# Learning from a Nanobody Interface, One Replacement at a Time

The target is a bacterial STAS domain-containing protein, and the binder is a nanobody.

Target sequence: MGYPYVLRAGGPLQVSTVHPAQRVIRAPAVLGLPTREEFRHAANELMDEMAEGNGQLVVDLSETREVDSSGLNVLVMIHRHASDRRQAVVLRGVGPQLEYLLVLTKLDDLFAFEPGVPTPPRG

Starting nanobody sequence: QVQLQESGGGLVQPGGSLRLSCAASGDVSSIFLMGWYRQSPGKQRELVATILDDGDSVHVYSVKGRFTISRENAKNAWYLQMNSLKPEDTGVYYCHAVRESFSGSWGQGTQVTVSS

Folding the sequences together gives this model.
């Protein structure tokens, strides 16, 4: 289900299907104890803006350099909030260390994944 | 090292209940995440539920509302209460602990069979 490969929140051209609502939140460079509460609250607010039973939150980790056990905990809690609302969570740009941790814990089953978006050249 | 031992599995009719226990010993103070997993014959081991060191928990969609993971800190024990059991819940159930060092330990598993 879903139309994530090239979808934007831009409306359907030539597509007869209704695109789900989407919100994107960028994770901080270090996702851990000092940053997790603000991040969790911001993510929850974005999920609350979308109707229950529809929508996805993209957590963009492309610029995140470090995720510790506390940061992993916050990702799990974001999933819990989304699950309670019957919404999905997509992790974008997961780096190698977080990928290892997700596979080790089998928490990769909780999320969908997509590659990071390349940073545009500064011009 | 952490050693894990599951118990509480058995044979139960559809609609019945079981409570699984996972007892941990060794370096238990470093565990930040514990999960229950199951493996049906011929399939991969899959996550069922997980609980974090702050007590928050997550359950996969197929068991949400029927299974509850919990922790008893005084006993270094974790539990999976399984209600409204269905034949597709049949499998070997494993507990898995992840330490702050980002290493994991598995229990030996306990068989759950749901059959009429």
């Amino acid at each position: 289900m879903g139309y994530p490969y090239v979808l934007r929140a831009g409306g359907p051209l030539q597509v007869s299907t209704v695109h789900p609502a989407q919100r994107v939140i960028r994770a901080p460079a270090v996702l851990g104890l000092p940053t997790r509460e603000e991040f969790r609250h911001a993510a929850n607010e974005l999920m609350d803006e979308m109707a229950e039973g529809n929508g996805q939150l993209v957590v963009d980790l492309s610029e995140t350099r470090e995720v510790d056990s506390s940061g992993l905990n916050v990702l799990v809690m974001i999933h819990r909030h989304a699950s309670d609302r019957r919404q999905a969570v997509v992790l974008r740009g997961v780096g190698p260390q977080l990928e290892y941790l997700l596979v080790l814990t089998k928490l990769d089953d909780l999320f969908a994944f997509e590659p990071g978006v390349p940073t545009p050249p500064r011009g | 090292q952490v050693q894990l031992q599951e118990s509480g599995g058995g044979l139960v009719q559809p609609g019945g209940s079981l409570r699984l226990s996972c007892a941990a010993s060794g370096d238990v103070s470093s565990i930040f995440l514990m999960g229950w997993y199951r493996q049906s014959p011929g399939k991969q081991r899959e996550l069922v539920a997980t609980i974090l060191d702050d007590g928050d928990s997550v359950h996969v969609y197929s068991v949400k509302g029927r299974f509850t993971i919990s922790r008893e800190n005084a006993k270094n024990a974790w539990y999976l209460q399984m209600n409204s059991l269905k034949p597709e819940d049949t499998g070997v159930y494993y507990c898995h602990a992840v330490r702050e060092s980002f290493s994991g330990s598995w229990g030996q598993g306990t068989q759950v069979t749901v059959s009429s």

Every structure and every outcome below is computed; none of it has been measured in an assay.

## 1. F102W/S103G

What happens when two neighbours in CDR3 change together, Phe102 to Trp and Ser103 to Gly? The modelled interface deteriorates greatly, and the starting design remains the running best. Phe102 packs against the target's Asp68, Ser69 and Leu101, and its backbone hydrogen-bonds to the target's Tyr100. Ser103 has no steady contact. The new pair gives no reliable pose, so its contacts cannot be read. Trp's larger bulk may be hard to fit here, but the two replacements are not separated.

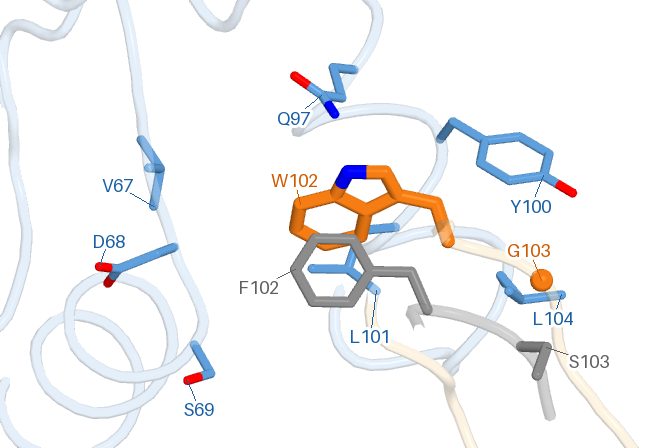
F102W/S103G in close-up, with the old side chains gray, the new ones orange and target residues, including Tyr100, Leu101 and Leu104, blue. These views use one predicted model apiece and draw its polar contacts as dashes; a bond that most other predictions lack is treated as absent in the text.

## 2. F32Y

Can Phe32 in CDR1 become Tyr, which keeps the ring and adds a hydroxyl? The calculation strongly disfavors it, and the running best stands. Phe32 packs on the target's Ser69 and Leu72, whereas Tyr32 has no dependable modelled position. The added polar group probably suits the nonpolar surface of Leu72 less well.

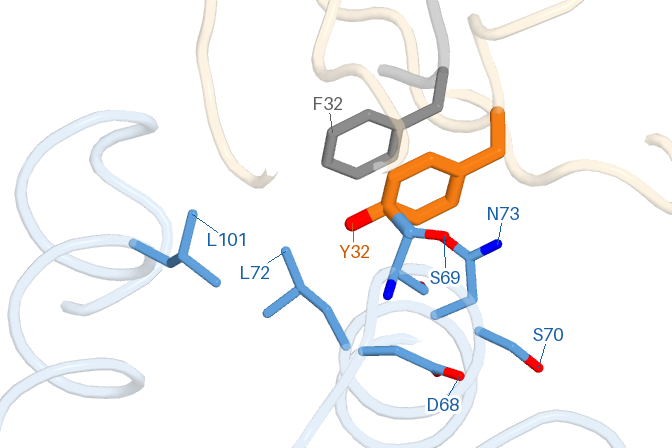
F32Y beside the target's Ser69, Leu72 and Asn73.

## 3. L52A/S103A

How much depends on Leu52 in CDR2 and Ser103 in CDR3 if both shrink to Ala? Very little changes in the prediction, and the running best is kept. Leu52 packs on the target's Asn73 and Val76; Ala52 rests on Ser69 instead. Ala103 only grazes the target's Leu104. Elsewhere, the binder's Phe32 gains a backbone hydrogen bond to Ser69, Leu33 reaches Ser69, and Arg45 packs on the target's Lys106. These gains may offset the lost Leu52 contacts.

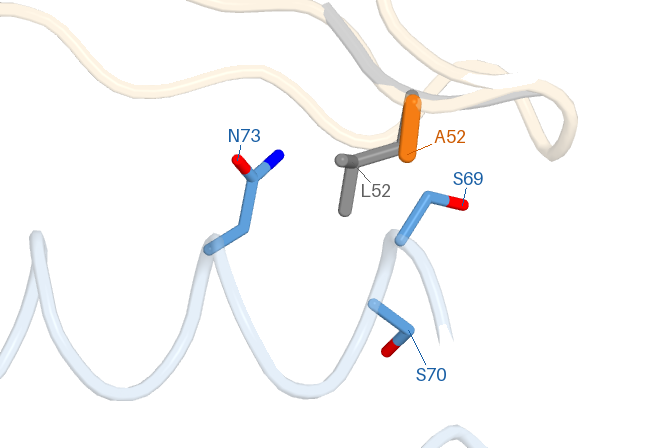
L52A near the target's Ser69 and Asn73, with the old binder laid onto the new pose.

## 4. E100Y

Does Glu100 in CDR3 need its charge, or will Tyr serve? The calculation rates the two about equally, so the running best does not change. Glu100 hydrogen-bonds to the target's Ser69; Tyr100 packs on that same serine. Two CDR2 hydrogen bonds also appear, from the binder's Asp54 to the target's Asn73 and from the backbone of Ser57 to the target's Arg80. Packing by the ring seems able to stand in for the original bond.

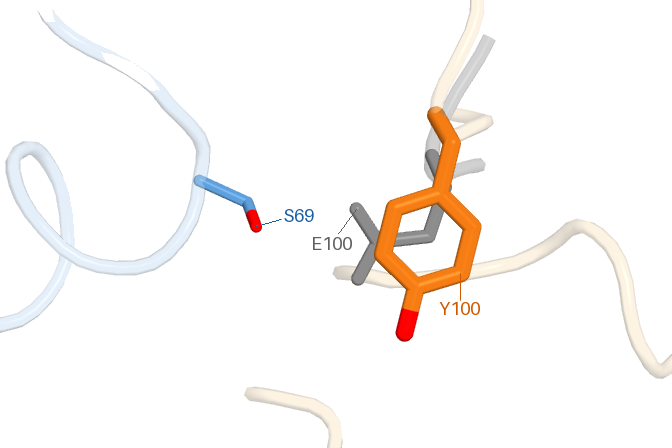
E100Y beside the target's Ser69.

## 5. F32I/S57P

What if Phe32 loses its ring to become Ile while Ser57 in CDR2 becomes Pro? Binding is predicted to weaken, and the running best holds. Phe32 packs on the target's Ser69 and Leu72, while Ser57 lies only loosely against Met77 and Arg80. Neither new residue can be placed with confidence. Losing the aromatic surface at position 32 may matter, though Pro57 could equally be responsible.

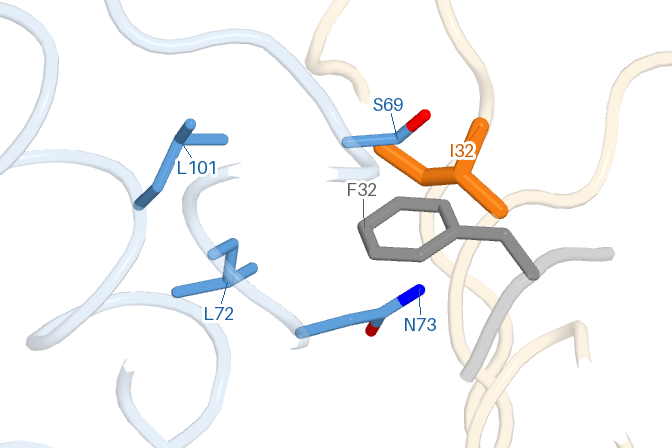
F32I near the target's Ser69 and Leu72.

## 6. D56K

What follows from reversing the charge at Asp56 in CDR2, using Lys? The modelled interface deteriorates, and the running best is retained. Asp56 forms a salt bridge with the target's Arg80 and packs on Met77. Lys56 yields no trustworthy pose. The likely reason is charge: Lys and Arg are both positive and should repel each other.

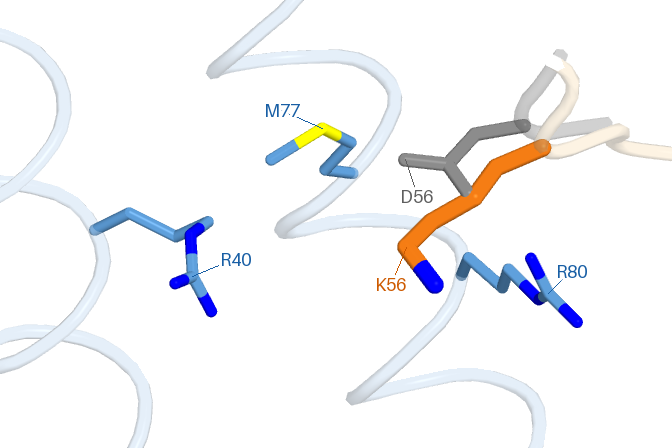
D56K near the target's Arg40, Met77 and Arg80.

## 7. T50I

Would a greasier side chain help at Thr50 in CDR2? With Ile there, the modelled interface improves, and this design becomes the running best. Thr50 makes only slight contact with the target's Leu107, while Ile50 packs on both Leu107 and Val76. More nonpolar surface against two nonpolar residues plausibly explains the gain.

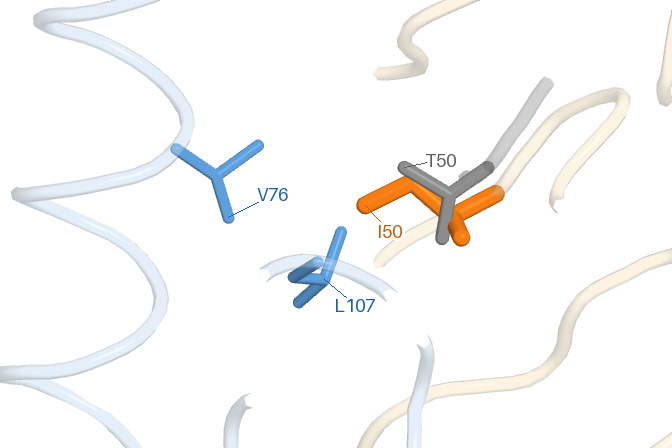
T50I between the target's Val76 and Leu107.

## 8. E100P

Tyr is tolerated at position 100, so is Pro? It is predicted to weaken binding severely, and the T50I design stays the running best. Glu100 hydrogen-bonds to the target's Ser69. Pro100 has no side-chain group able to make such a bond and no aromatic ring to replace it, which may be why no reliable pose emerges.

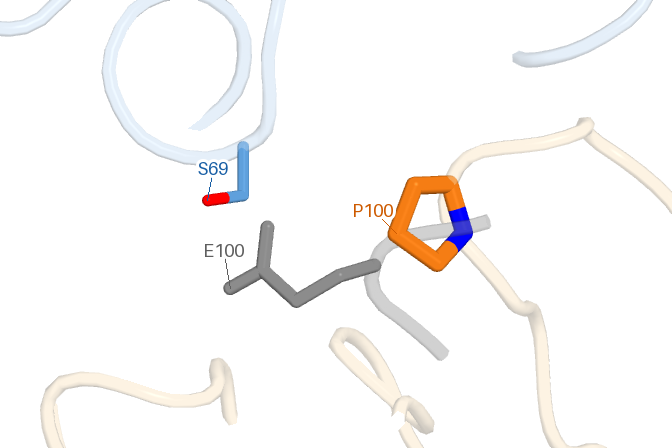
E100P beside the target's Ser69.

## 9. L52F/D54S

What does CDR2 gain if Leu52 becomes Phe and Asp54 becomes Ser? The modelled interface improves greatly, and the pair is carried forward as the running best. Leu52 packs on the target's Asn73 and Val76; Phe52 keeps both and adds Leu72. Ser54 hydrogen-bonds to Asn73, where Asp54 has no steady contact. The binder's Asp56 also now bonds to Asn73, while Leu33 packs on the target's Thr105 and Val98 on Leu104. The broader nonpolar surface of Phe probably contributes, but the shares of the two replacements are unknown.

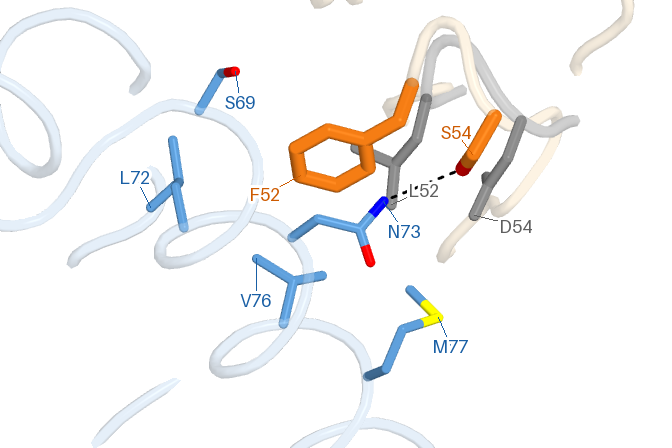
L52F/D54S near the target's Leu72, Asn73 and Val76.

## 10. F52S/E100R

Can the new Phe52 give way to Ser while Glu100 becomes Arg? The calculation firmly disfavors this, and the running best is unchanged. Phe52 packs on the target's Leu72, Asn73 and Val76; Ser52 touches only Ser69. Arg100 loses Glu100's hydrogen bond to Ser69. The whole pose shifts, breaking the Ser54 bond to Asn73 and the Leu33 packing on Thr105. A few new contacts form, including a hydrogen bond from the binder's Asp53 to Ser69, but they do not appear to compensate.

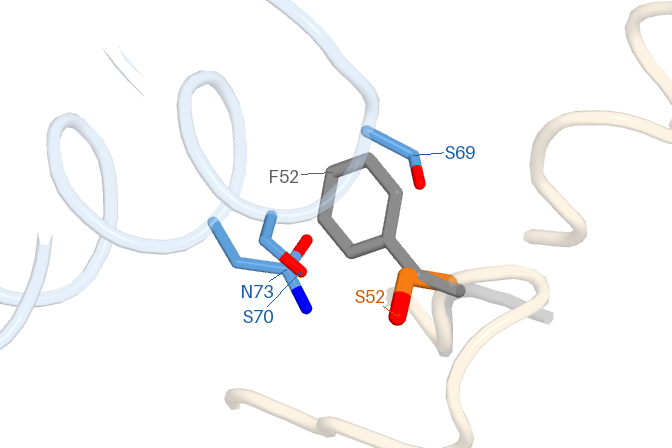
F52S near the target's Ser69 and Asn73, with the old binder laid onto the new pose.

## 11. S54V/F102E/G104F

What if Ser54 becomes Val, Phe102 becomes Glu and Gly104 becomes Phe? Binding is predicted to weaken markedly, and the running best remains. Val54 loses the hydrogen bond to the target's Asn73. Phe102 packs on the target's Asp68, Gln97 and Leu101, with a backbone bond to Tyr100; Glu102 keeps only a hydrogen bond to Gln97. Phe104 does gain packing on Leu104. Swapping an aromatic ring for a charged group is a plausible cost, though the three effects cannot be separated.

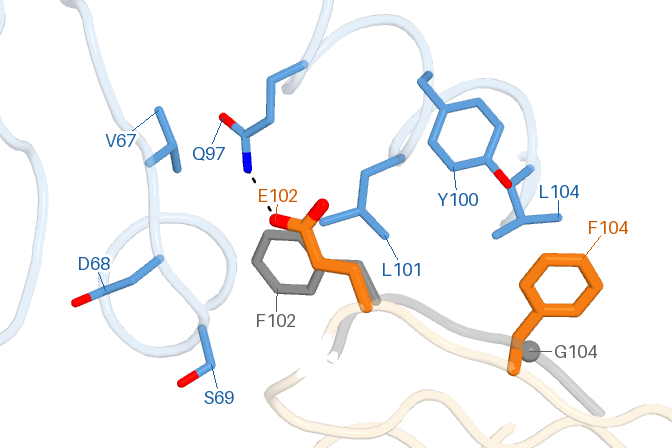
F102E/G104F near the target's Asp68, Gln97, Leu101 and Leu104.

## 12. F32L/F52I/D56S

Can smaller side chains replace three contact residues, with Leu at 32, Ile at 52 and Ser at 56? The modelled interface deteriorates sharply, leaving the running best in place. Phe32 and Phe52 both pack on the target's Leu72, and Asp56 hydrogen-bonds to Asn73 and packs on Met77. None of the replacements has a dependable pose. Two rings and a negative charge disappear together, so the loss cannot be pinned to one.

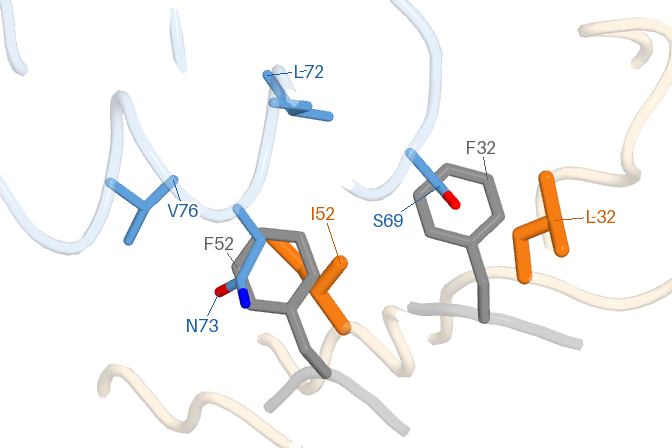
F32L/F52I near the target's Ser69, Leu72, Asn73 and Val76.

## 13. F52H/V98F

How does His at position 52 fare alongside Phe at position 98 in CDR3? The calculation disfavors the pair by a wide margin, and the running best is kept. Phe52 packs on the target's Leu72, Asn73 and Val76, and Val98 packs on Leu104. Neither newcomer is placed reliably. His is aromatic but more polar than Phe, which may suit this nonpolar patch poorly; the part played by Phe98 is unclear.

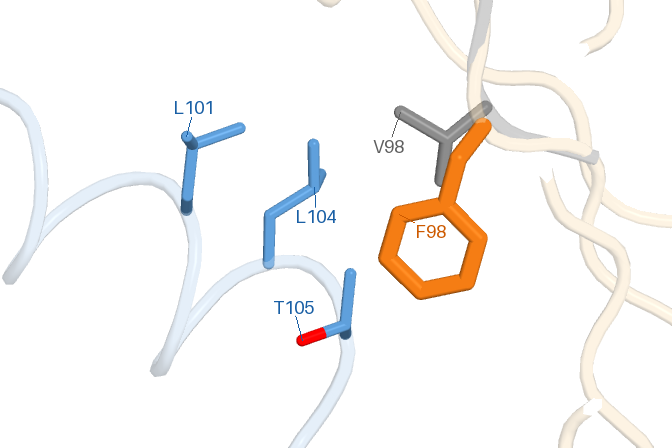
V98F near the target's Leu101, Leu104 and Thr105, with the variant laid onto the earlier design's pose.

## 14. F32M/D56T/E100I

What if Phe32 becomes Met, Asp56 becomes Thr and Glu100 becomes Ile? Binding is predicted to weaken, and the running best stays. Met32 keeps Ser69 but loses Leu72. Thr56 keeps its hydrogen bond to the target's Asn73 but leaves Met77. Ile100 cannot make Glu100's hydrogen bond to Ser69. Elsewhere, the binder's Leu47 gains Lys106 and Val58 gains Leu110, while Phe102 loses Asp68. The lost contacts may outweigh the gains, with no single culprit identified.

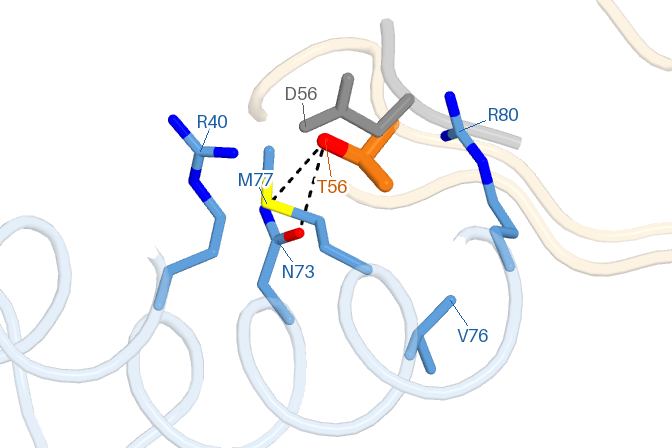
D56T near the target's Arg40, Asn73, Met77 and Arg80.

## 15. F52K/H96F/F102G

Does the interface survive Lys at 52, Phe at 96 and Gly at 102? It deteriorates greatly in the model, so the running best persists. Phe52 packs on the target's Leu72, Asn73 and Val76, His96 on Leu104, and Phe102 on Asp68, Gln97 and Leu101. No confident arrangement replaces these contacts. Gly102 has no side chain to fill the space of Phe102, a probable but unisolated part of the loss.

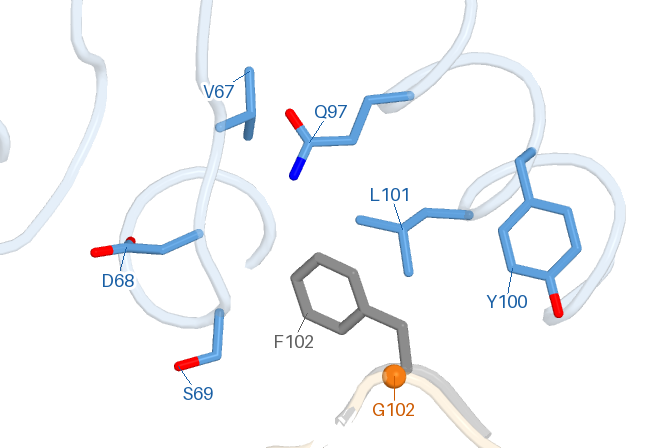
F102G near the target's Asp68, Gln97, Tyr100 and Leu101, with the variant laid onto the earlier design's pose.

## 16. F32P/F52E/S57E

What becomes of Pro at 32 with Glu at both 52 and 57? The combination is strongly disfavored by the calculation, and the running best does not move. Phe32 and Phe52 supply packing around the target's Leu72, and the backbone of Ser57 hydrogen-bonds to Arg80. The new residues lack a reliable pose. Glu52 would put a charge beside nonpolar Leu72 and Val76, a likely penalty, although Pro32 and Glu57 may also contribute.

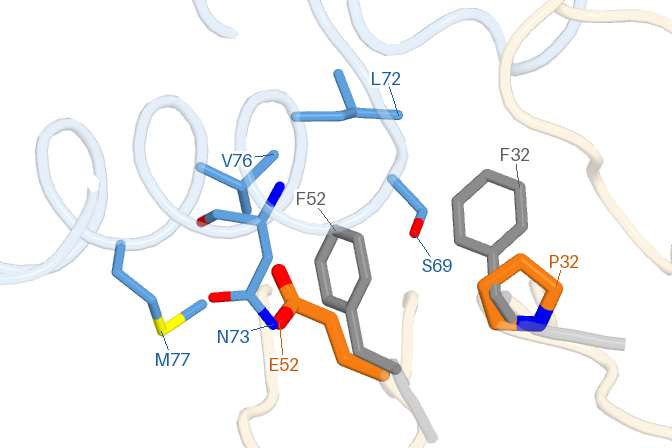
F32P/F52E near the target's Ser69, Leu72, Asn73 and Val76, with the variant laid onto the earlier design's pose.

## 17. V58R

Can Val58 in CDR2 be exchanged for the long, charged Arg? Binding is predicted to weaken severely, and the running best holds. Val58 packs on the target's Val76 and Arg80. Arg58 has no trustworthy pose, perhaps because its positive charge is unwelcome near Arg80.

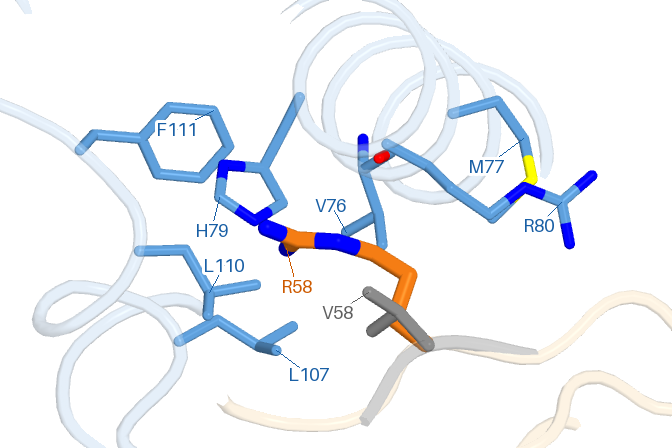
V58R near the target's Val76, His79, Arg80 and Leu110, with the variant laid onto the earlier design's pose.

## 18. S54I/D56E

What if Ser54 becomes Ile while Asp56 becomes the longer but still negative Glu? The modelled interface deteriorates, and the running best is retained. Glu56 keeps Asp56's hydrogen bond to the target's Asn73 and its packing on Met77. Ile54 only brushes the target's Arg36 and Asn73, without Ser54's hydrogen bond. That missing bond is a reasonable suspect, since Ile cannot supply it, but the pair is untested apart.

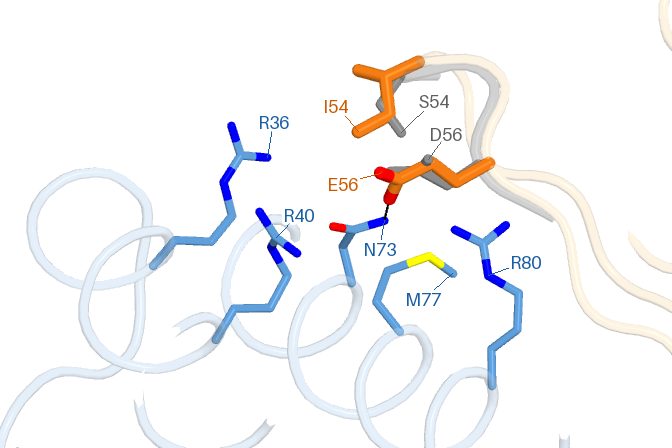
S54I/D56E near the target's Arg36, Arg40, Asn73 and Met77.

## 19. I50T/D53S/V58L

What happens when Ile50 returns to Thr, Asp53 becomes Ser and Val58 becomes Leu, all in CDR2? The modelled interface improves, and this design becomes the running best. Thr50 touches the target's Leu107 more lightly than Ile50 does, and position 53 has no steady contact before or after. Leu58 keeps Val58's packing on Val76 and Arg80 and adds His79 and Leu110. Its larger nonpolar side chain is the likeliest source of the gain, though the three replacements arrive together.

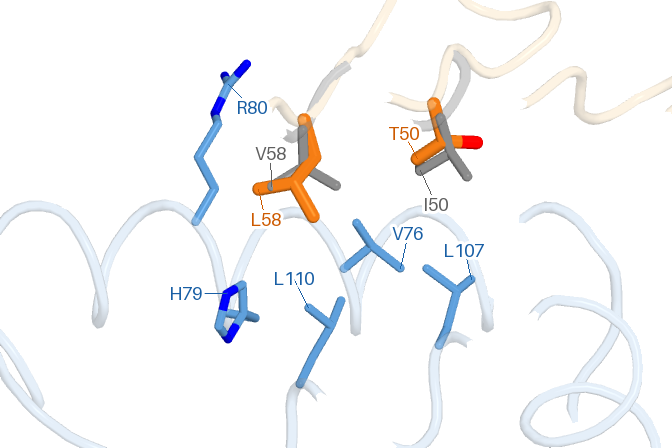
I50T/V58L near the target's Val76, His79, Arg80, Leu107 and Leu110.

## The overall best

The design from step 19 is the overall best, with a confident modelled interface and a much stronger prediction than the start. It differs from the starting nanobody at four positions: L52F, D53S, D54S and V58L.

Final nanobody sequence: QVQLQESGGGLVQPGGSLRLSCAASGDVSSIFLMGWYRQSPGKQRELVATIFSSGDSLHVYSVKGRFTISRENAKNAWYLQMNSLKPEDTGVYYCHAVRESFSGSWGQGTQVTVSS

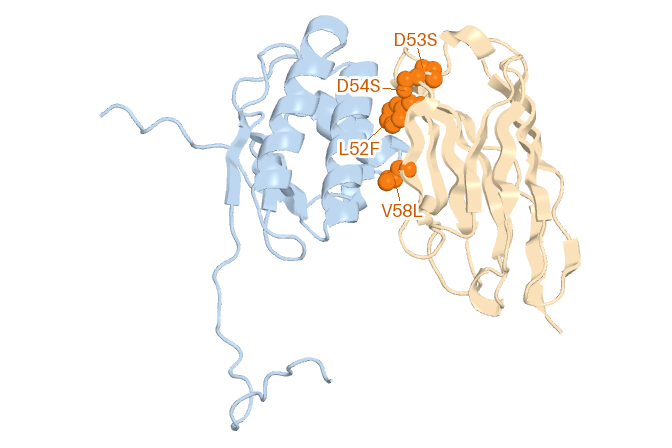
The whole final complex, with the target pale blue, the binder pale orange and the side chains that differ from the start shown as orange spheres.

## What this target wants from a binder

The predictions favor a nonpolar CDR2 surface against the target helix that carries Leu72, Asn73 and Val76. Phe suits position 52 best among the residues tried: Ser, Ile, His, Lys and Glu all accompany large losses there, though always with other replacements. At position 58, Leu appears in the best design, while Arg alone is strongly disfavored. Position 50 is less settled, since Ile helps at first but Thr returns in the final design.

Around that surface, small or negative polar groups do the work. Ser54 hydrogen-bonds to the target's Asn73, and both designs that put Val or Ile there fare worse, in combination. Asp56 bonds to Asn73 and, in the final model, forms a salt bridge with Arg40. Lys alone is harmful at this position, and Ser, Thr and Glu appear only in weaker combinations.

Phe32 is best left alone: even Tyr, tested singly, is strongly disfavored. In CDR3, Phe102 covers Asp68, Gln97 and Leu101, and every design that replaces it does far worse, always with company. Position 100 is more forgiving, accepting Glu or Tyr near Ser69, but not Pro.

Avoid positive charge near the target's Arg80, and avoid polar or charged groups where Phe52 packs. Leu33, Tyr37 and Lys64 also make contacts in the final model, but no step tests them, so their importance remains open.